A minibinder for ribosomal protein S18-alanine N-acetyltransferase

The target is ribosomal protein S18-alanine N-acetyltransferase from Micrococcales, possibly one domain of it: MTADTGPGARDDRTGSVVPGRSGGSGRSVRALADADVPRLVELERELFGAGAWSAAMLRDELAAPGRWYVGVDGDVEGEGAGDDGADAGARADVGGSGSELVAYAGLWFDGDTATVMTLGVARRAQRRGLGGVLLEALVARARELGADALLLEVRVDNDPAIALYRRAGFEVLGRRRRYYQPEDVDAFTMRLVLGPSAATYPGHHG

The starting design has 70 residues: MFYIKISKKDHKAMMSSFKKYEKKAKKLSSLEDKLKLLEEMMREFGEEYPDFPEELFKMLKNFFLRLIKQ

The two are predicted to dock like this:
């Protein structure tokens, strides 16, 4: 449907994260590395409980071929550092020591199709648009790679996320019973059809 | 609340297959032998993980096929 191609994407930094258009909070999407694993473990446990990936699984993902893992840094837990006085119009210091990873995502590209492996936003950083920022980054990367589609798995009881994915153009393909354990929750498999300029969607009949 | 996740079970299955392929394929020199290995591994995978998502299984097969052809 949309035929609008970005005019200024000529500077292709090899292996680097594509700069996002989501600059609202001043946070850019950055690549994840092995040094991020301890923090990723914390986030995984917070968000996924018993279903959290281990440190070893996360290291495997960061090292595996066909992967692309990114995240967004935000203010350190407690956020008191940015209190009432911080906006007194004389802010010169860089708050770099007060930043930590608060959102992350990864995709796997098989050469034709991509799938989202994980996407998570720390609870204290939710509802600030970071999930959308990361989703847009994954979609943009999948298009850059030439993927014909982007897949994802999501809990069936996560209505806000499903609504967001539908607004982004994802459609439900199927339902996987008892996919998430031990919570015993089904997943939807959803798909966003991609393609060169997307003038015609192969195989989809609405 | 806002999150996407490949299950821990499926992730472990996928990574186990990647590691198995890497180990076995390095001992093979011909395209034909690597393709036979892939066929055997995918058959075994399908038997071991009958509930693995079909679309991810297709991706796993395609990923290995492209690695073989490189």
């Amino acid at each position: 449907m949309t035929a609008d191609t970005g005019p200024g994407a000529r500077d292709d930094r090899t292996g680097s994260v594509v700069p996002g258009r989501s600059g609202g909070s001043g946070r850019s999407v950055r690549a994840l590395a092995d040094a991020d694993v301890p923090r990723l473990v914390e986030l995984e446990r917070e968000l996924f409980g018993a279903g959290a990936w281990s440190a070893a699984m996360l290291r495997d993902e960061l090292a595996a071929p066909g992967r692309w893992y990114v995240g967004v840094d935000g203010d350190v837990e407690g956020e008191g550092a940015g209190d009432d006085g911080a906006d007194a119009g004389a802010r010169a210091d860089v708050g770099g020591s007060g930043s930590e990873l608060v959102a992350y995502a990864g995709l796997w590209f098989d050469g034709d199709t991509a799938t989202v492996m994980t996407l998570g936003v720390a609870r204290r950083a939710q509802r600030r648009g970071l999930g959308g920022v990361l989703l847009e980054a994954l979609v943009a990367r999948a298009r850059e790679l030439g993927a014909d589609a982007l897949l994802l798995e999501v809990r069936v009881d996560n209505d806000p996320a499903i609504a967001l994915y539908r607004r982004a153009g994802f459609e439900v393909l199927g339902r996987r019973r008892r996919y998430y354990q031990p919570e015993d929750v089904d997943a939807f498999t959803m798909r966003l059809v991609l393609g060169p300029s997307a003038a015609t969607y192969p195989g989809h009949h609405g | 609340m806002f999150y996407i996740k490949i299950s821990k079970k499926d992730h472990k299955a996928m990574m186990s297959s990647f590691k198995k392929y890497e180990k076995k394929a390095k001992k093979l020199s011909s395209l034909e032998d690597k393709l036979k290995l892939l066929e055997e591994m995918m058959r075994e995978f399908g038997e071991e993980y009958p509930d693995f998502p079909e679309e991810l299984f297709k991706m796993l097969k395609n990923f290995f096929l492209r690695l073989i052809k490189q």

All structures and outcomes here are model predictions, and experiments might show otherwise.

The binder's N-terminal loop pairs with the backbone of target Met117 and Leu119. Its first helix lies along target Trp53, Met57 and Asp60, while its third covers the stretch from target Trp108 to Thr115. Each candidate is made from the incumbent, the best design so far, and compared with it.

1. Tyr3 to Asp with Ser7 to Pro gives a far poorer predicted binder. Loop position 3 stops packing against target Arg155, and binder positions 7 and 5 lose backbone hydrogen bonds to target Tyr179 and Tyr180. Proline, rigid and lacking an amide hydrogen, may distort the loop.

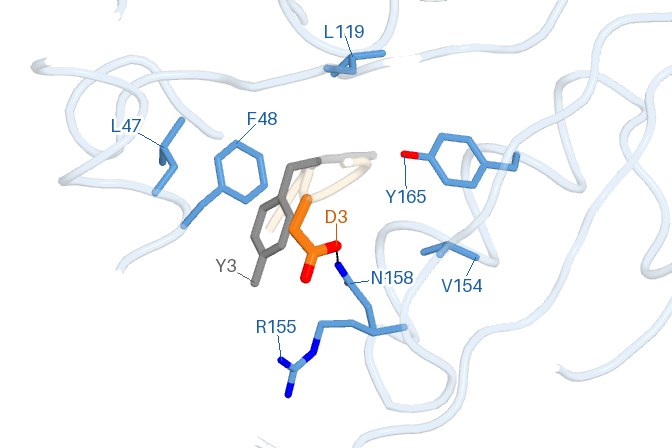
Tyr3 to Asp, old side chain gray and new orange, with target Phe48, Arg155 and Asn158 in blue. In every panel, a dashed line is a polar contact in that particular model; the discussion ignores those that don't recur across predictions.

2. With Phe2 to Tyr, Ile6 to Phe and Met15 to Phe, the candidate is predicted to bind more weakly. Position 2 leaves target Ala161 and Leu164, a nonpolar patch that may disfavor a hydroxyl. Phe6 preserves the backbone pairing, but helix 1 loses its packing and salt bridge with target Asp60.

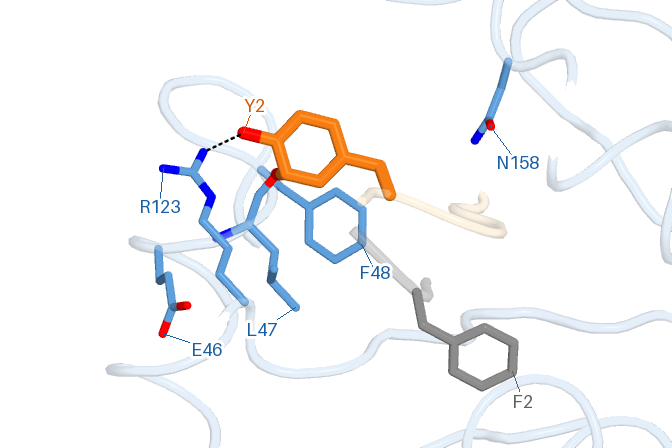
Phe2 to Tyr, with the old binder overlaid on the new pose, near target Phe48 and Asn158.

3. Met15 to Arg and Phe63 to Lys make a much poorer predicted binder, with no reliable placement. Binder Met15 formerly rested against target Asp60, and Phe63 against target Pro65, Trp108 and Asp110. Replacing that packed ring with a charge is plausibly costly.

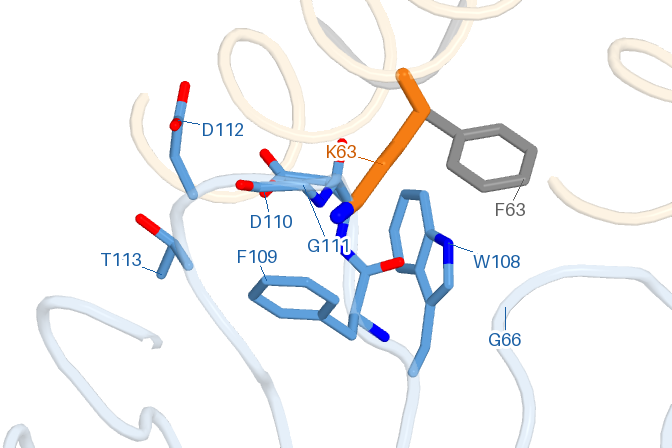
Phe63 to Lys, overlaid on the incumbent's pose beside target Trp108 and Asp110.

4. The candidate carrying Phe18 to Tyr and Phe63 to Val is predicted to bind more weakly. Binder positions 18 and 60 lose contact with target Trp108, and the smaller Val63 no longer reaches target Pro65. Together the mutations appear to loosen a hydrophobic cluster.

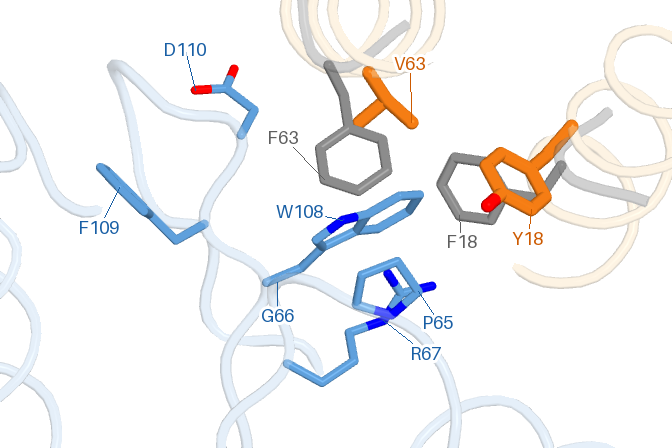
Phe18 to Tyr and Phe63 to Val around target Pro65 and Trp108.

5. His11 to Arg with Lys12 to Gln leaves predicted binding about the same, and the incumbent stays. Arg11 forms a salt bridge where histidine hydrogen-bonded to target Glu61, and both helix positions still lie against target Met57. The added charge pairing brings no evident benefit.

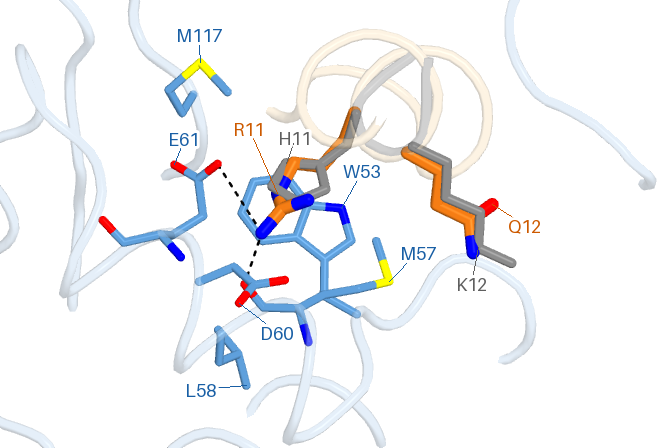
His11 to Arg and Lys12 to Gln beside target Met57 and Glu61.

6. Ile6 to Val, Asp10 to Ala and Arg66 to Asp yield a poorer predicted binder. Val6 retains the loop's contacts, but Ala10 loses the hydrogen bond to target Tyr179. Position 66, in helix 3, gives up target Gly111 and a salt bridge to target Asp112, which probably repels the new carboxylate.

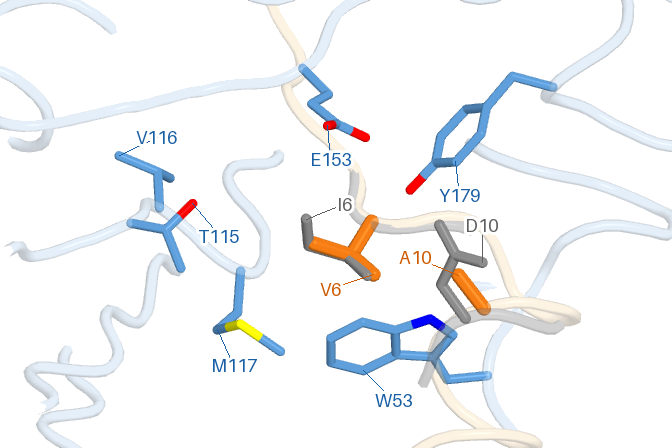
Ile6 to Val and Asp10 to Ala with target Met117 and Tyr179.

7. After Phe2 to Trp, Tyr3 to Ser and Lys19 to Asn, predicted binding is essentially unchanged, and none is kept. Trp2 still covers target Ala161 and Leu164, and Ser3 still meets target Phe48. Binder Lys19's salt bridge to target Asp60 disappears, so it seems either dispensable or compensated.

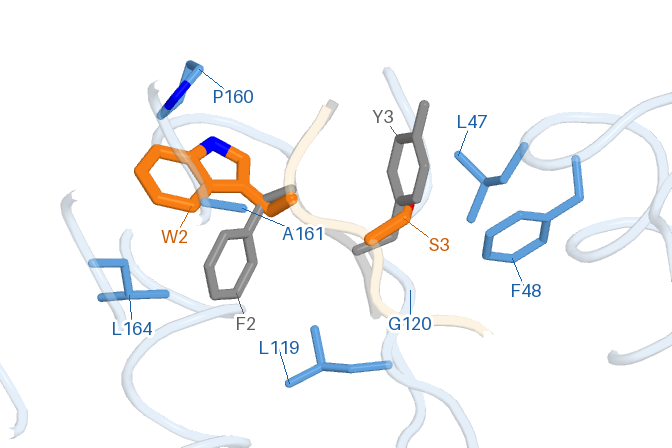
Phe2 to Trp and Tyr3 to Ser near target Phe48, Ala161 and Leu164.

8. Tyr3 to Asp with Ile4 to Ala produces a better predicted binder, which becomes the incumbent. Asp3 gains a hydrogen bond to target Asn158 and, through its backbone, another to target Tyr165. Ala4 sheds isoleucine's packing but keeps the backbone pairing with target Leu119. Asp3 lacks these new bonds in candidate 1, so a smaller neighbor, or the absence of proline, may let the loop settle differently.

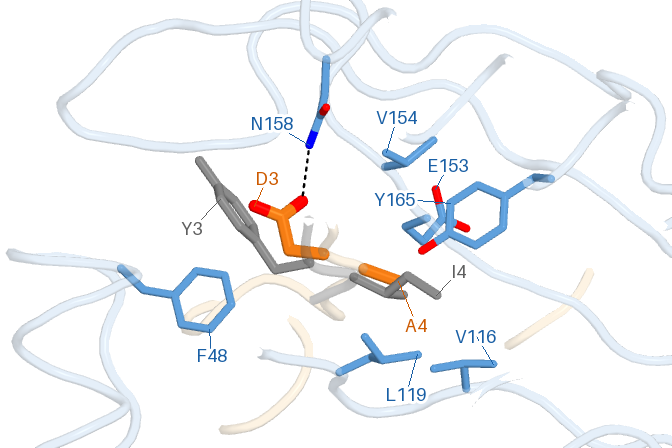
Tyr3 to Asp and Ile4 to Ala among target Leu119, Asn158 and Tyr165.

9. Bearing Lys5 to Leu, Ile6 to Lys and Arg66 to Glu, the candidate is predicted to bind far more weakly. Its position is uncertain, but the old contacts suggest reasons. Leu5 and Glu66 cannot replace the salt bridges to target Glu44 and Asp112, and Lys6 brings charge where isoleucine lay against target Met117.

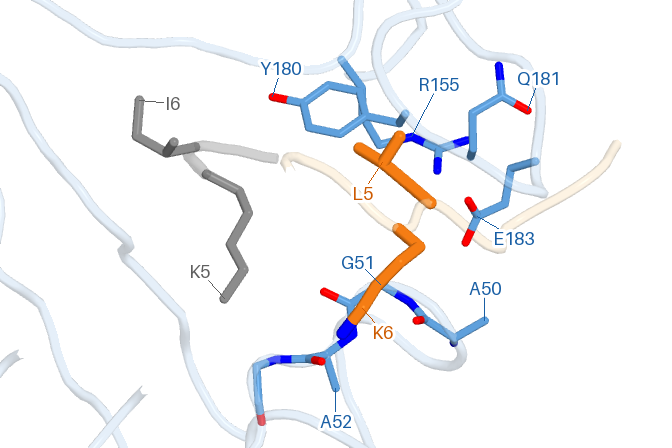
Lys5 to Leu and Ile6 to Lys, superposed on the incumbent's pose near target Trp53 and Tyr180.

10. Asp10 to Pro, Asn62 to Ser and Arg66 to Glu give a far poorer predicted binder, without a dependable pose. Proline may disturb helix 1 where aspartate bonded to target Tyr179. The other mutations probably weaken helix 3's polar network with target Asp110 and Asp112.

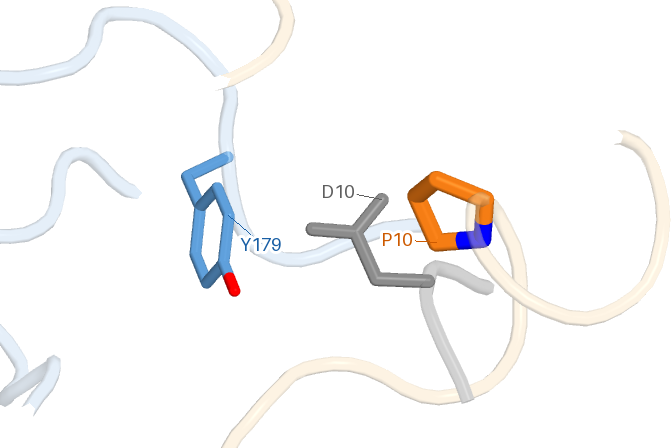
Asp10 to Pro beside target Tyr179.

11. With Lys5 to Arg, His11 to Val and Arg66 to His, the candidate is predicted to bind more tightly and becomes the incumbent. Arg5 keeps lysine's contacts, including the salt bridge to target Glu44, and adds a hydrogen bond to the backbone of target Gly51. Val11 retains its packing without bonding to target Glu61, while His66 holds target Asp112 by a hydrogen bond instead of a salt bridge. Arginine's extra donors may help, but no mutation is tested alone.

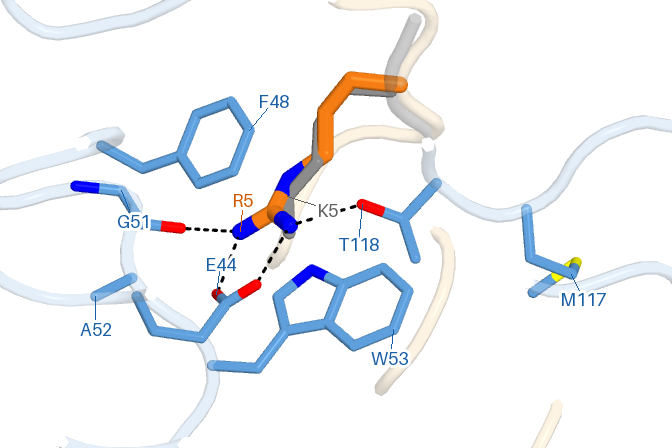
Lys5 to Arg among target Glu44, Phe48, Gly51 and Trp53.

12. Arg5 to Tyr and Ser7 to Val make a much poorer predicted binder that cannot be placed with confidence. Tyrosine offers target Glu44 no countercharge, and branched valine may crowd the loop beside target Tyr179.

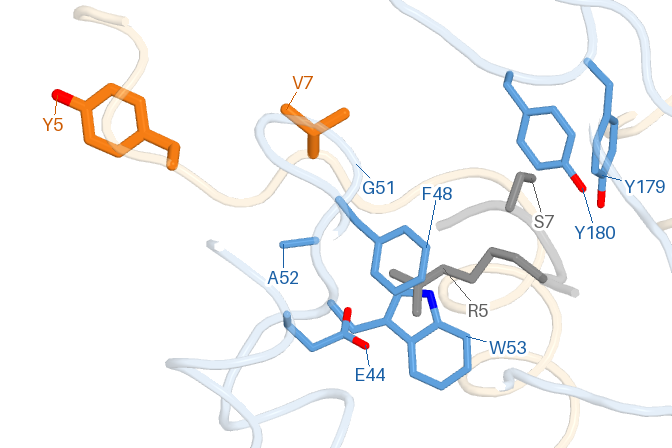
Arg5 to Tyr and Ser7 to Val, overlaid on the incumbent's pose with target Glu44 and Tyr179.

13. The candidate combining Lys19 to His and Phe52 to Ala is predicted to bind far more weakly, and its pose is unresolved. Contacts explain little: candidate 7 tolerates losing the salt bridge to target Asp60, and binder Phe52 only grazes target Arg176. That loop phenylalanine may instead support the binder's own fold.

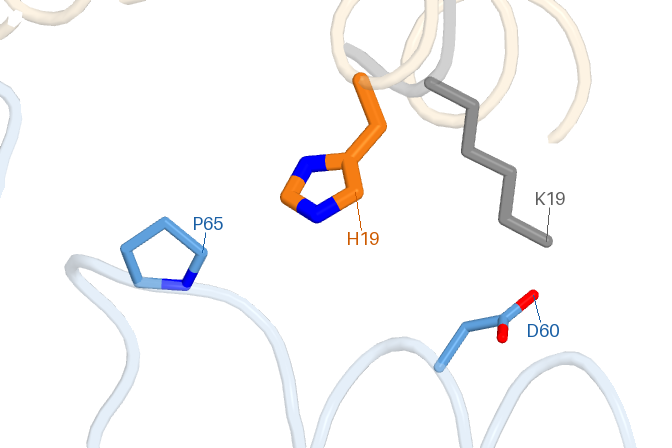
Lys19 to His, superposed on the incumbent's pose near target Asp60 and Pro65.

14. Phe2 to Asp with Arg5 to Lys yields a far poorer predicted binder of uncertain orientation. Lysine serves at position 5 in earlier incumbents, so suspicion falls on Asp2, which puts a charge where a ring covered target Pro160, Ala161 and Leu164.

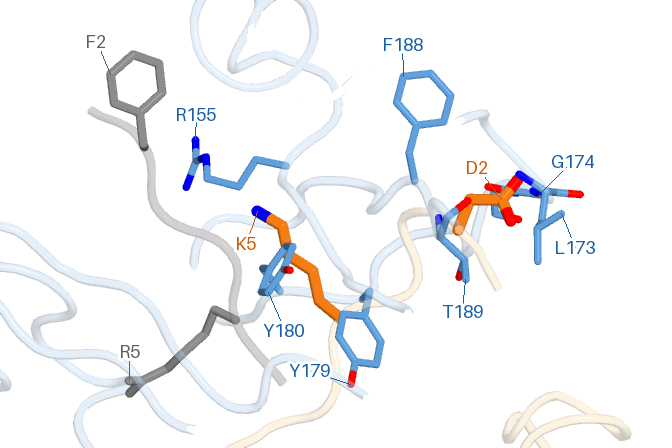
Phe2 to Asp and Arg5 to Lys, laid over the incumbent's pose with target Arg155 and Tyr180.

15. Given Met1 to Phe, Asp51 to Leu and Phe63 to Arg, the candidate is predicted to bind much more weakly, and no trustworthy pose emerges. Binder Met1 and Asp51 met target Asn158 and Arg176 through backbone bonds. As in candidate 3, a charge replacing the ring against target Trp108 is a likely contributor.

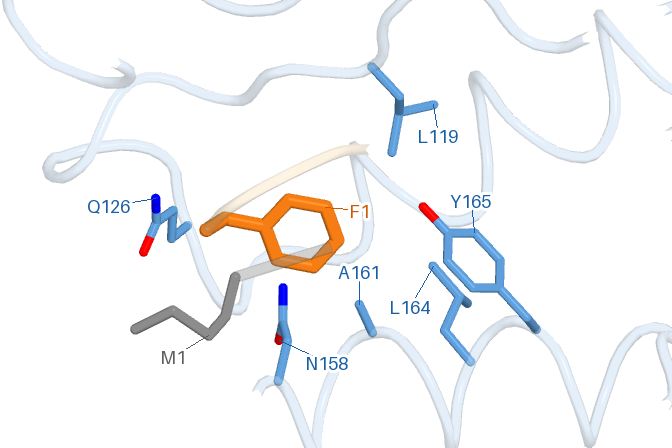
Met1 to Phe near target Gln126, Asn158 and Leu164.

The best design is candidate 11, a far better predicted binder than the start, carrying Asp3, Ala4, Arg5, Val11 and His66: MFDARISKKDVKAMMSSFKKYEKKAKKLSSLEDKLKLLEEMMREFGEEYPDFPEELFKMLKNFFLHLIKQ

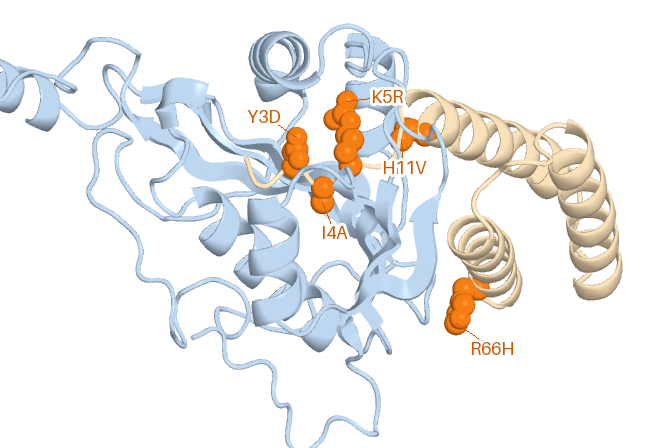
The final complex, target pale blue and binder pale orange, with side chains that differ from the start as orange spheres.

The predictions favor an N-terminal loop paired with the backbone of target Met117, Leu119 and Glu153. Within it, they prefer a hydrophobic ring at position 2, Asp3 together with a small Ala4, and a long cation at 5 facing target Glu44. Ser7 and Asp10 supply hydrogen bonds to target Tyr179. Binder position 11 accepts varied side chains that pack against target Trp53 and Met57. Helix 3 does best with Phe63 against target Trp108 and hydrogen-bond donors at 62 and 66 beside target Asp112. Features to avoid, all inferred from combined mutations, are charge at 2 or 63, an uncharged residue at 5, proline at 7 or 10, acid at 66, and removal of the binder's Phe52.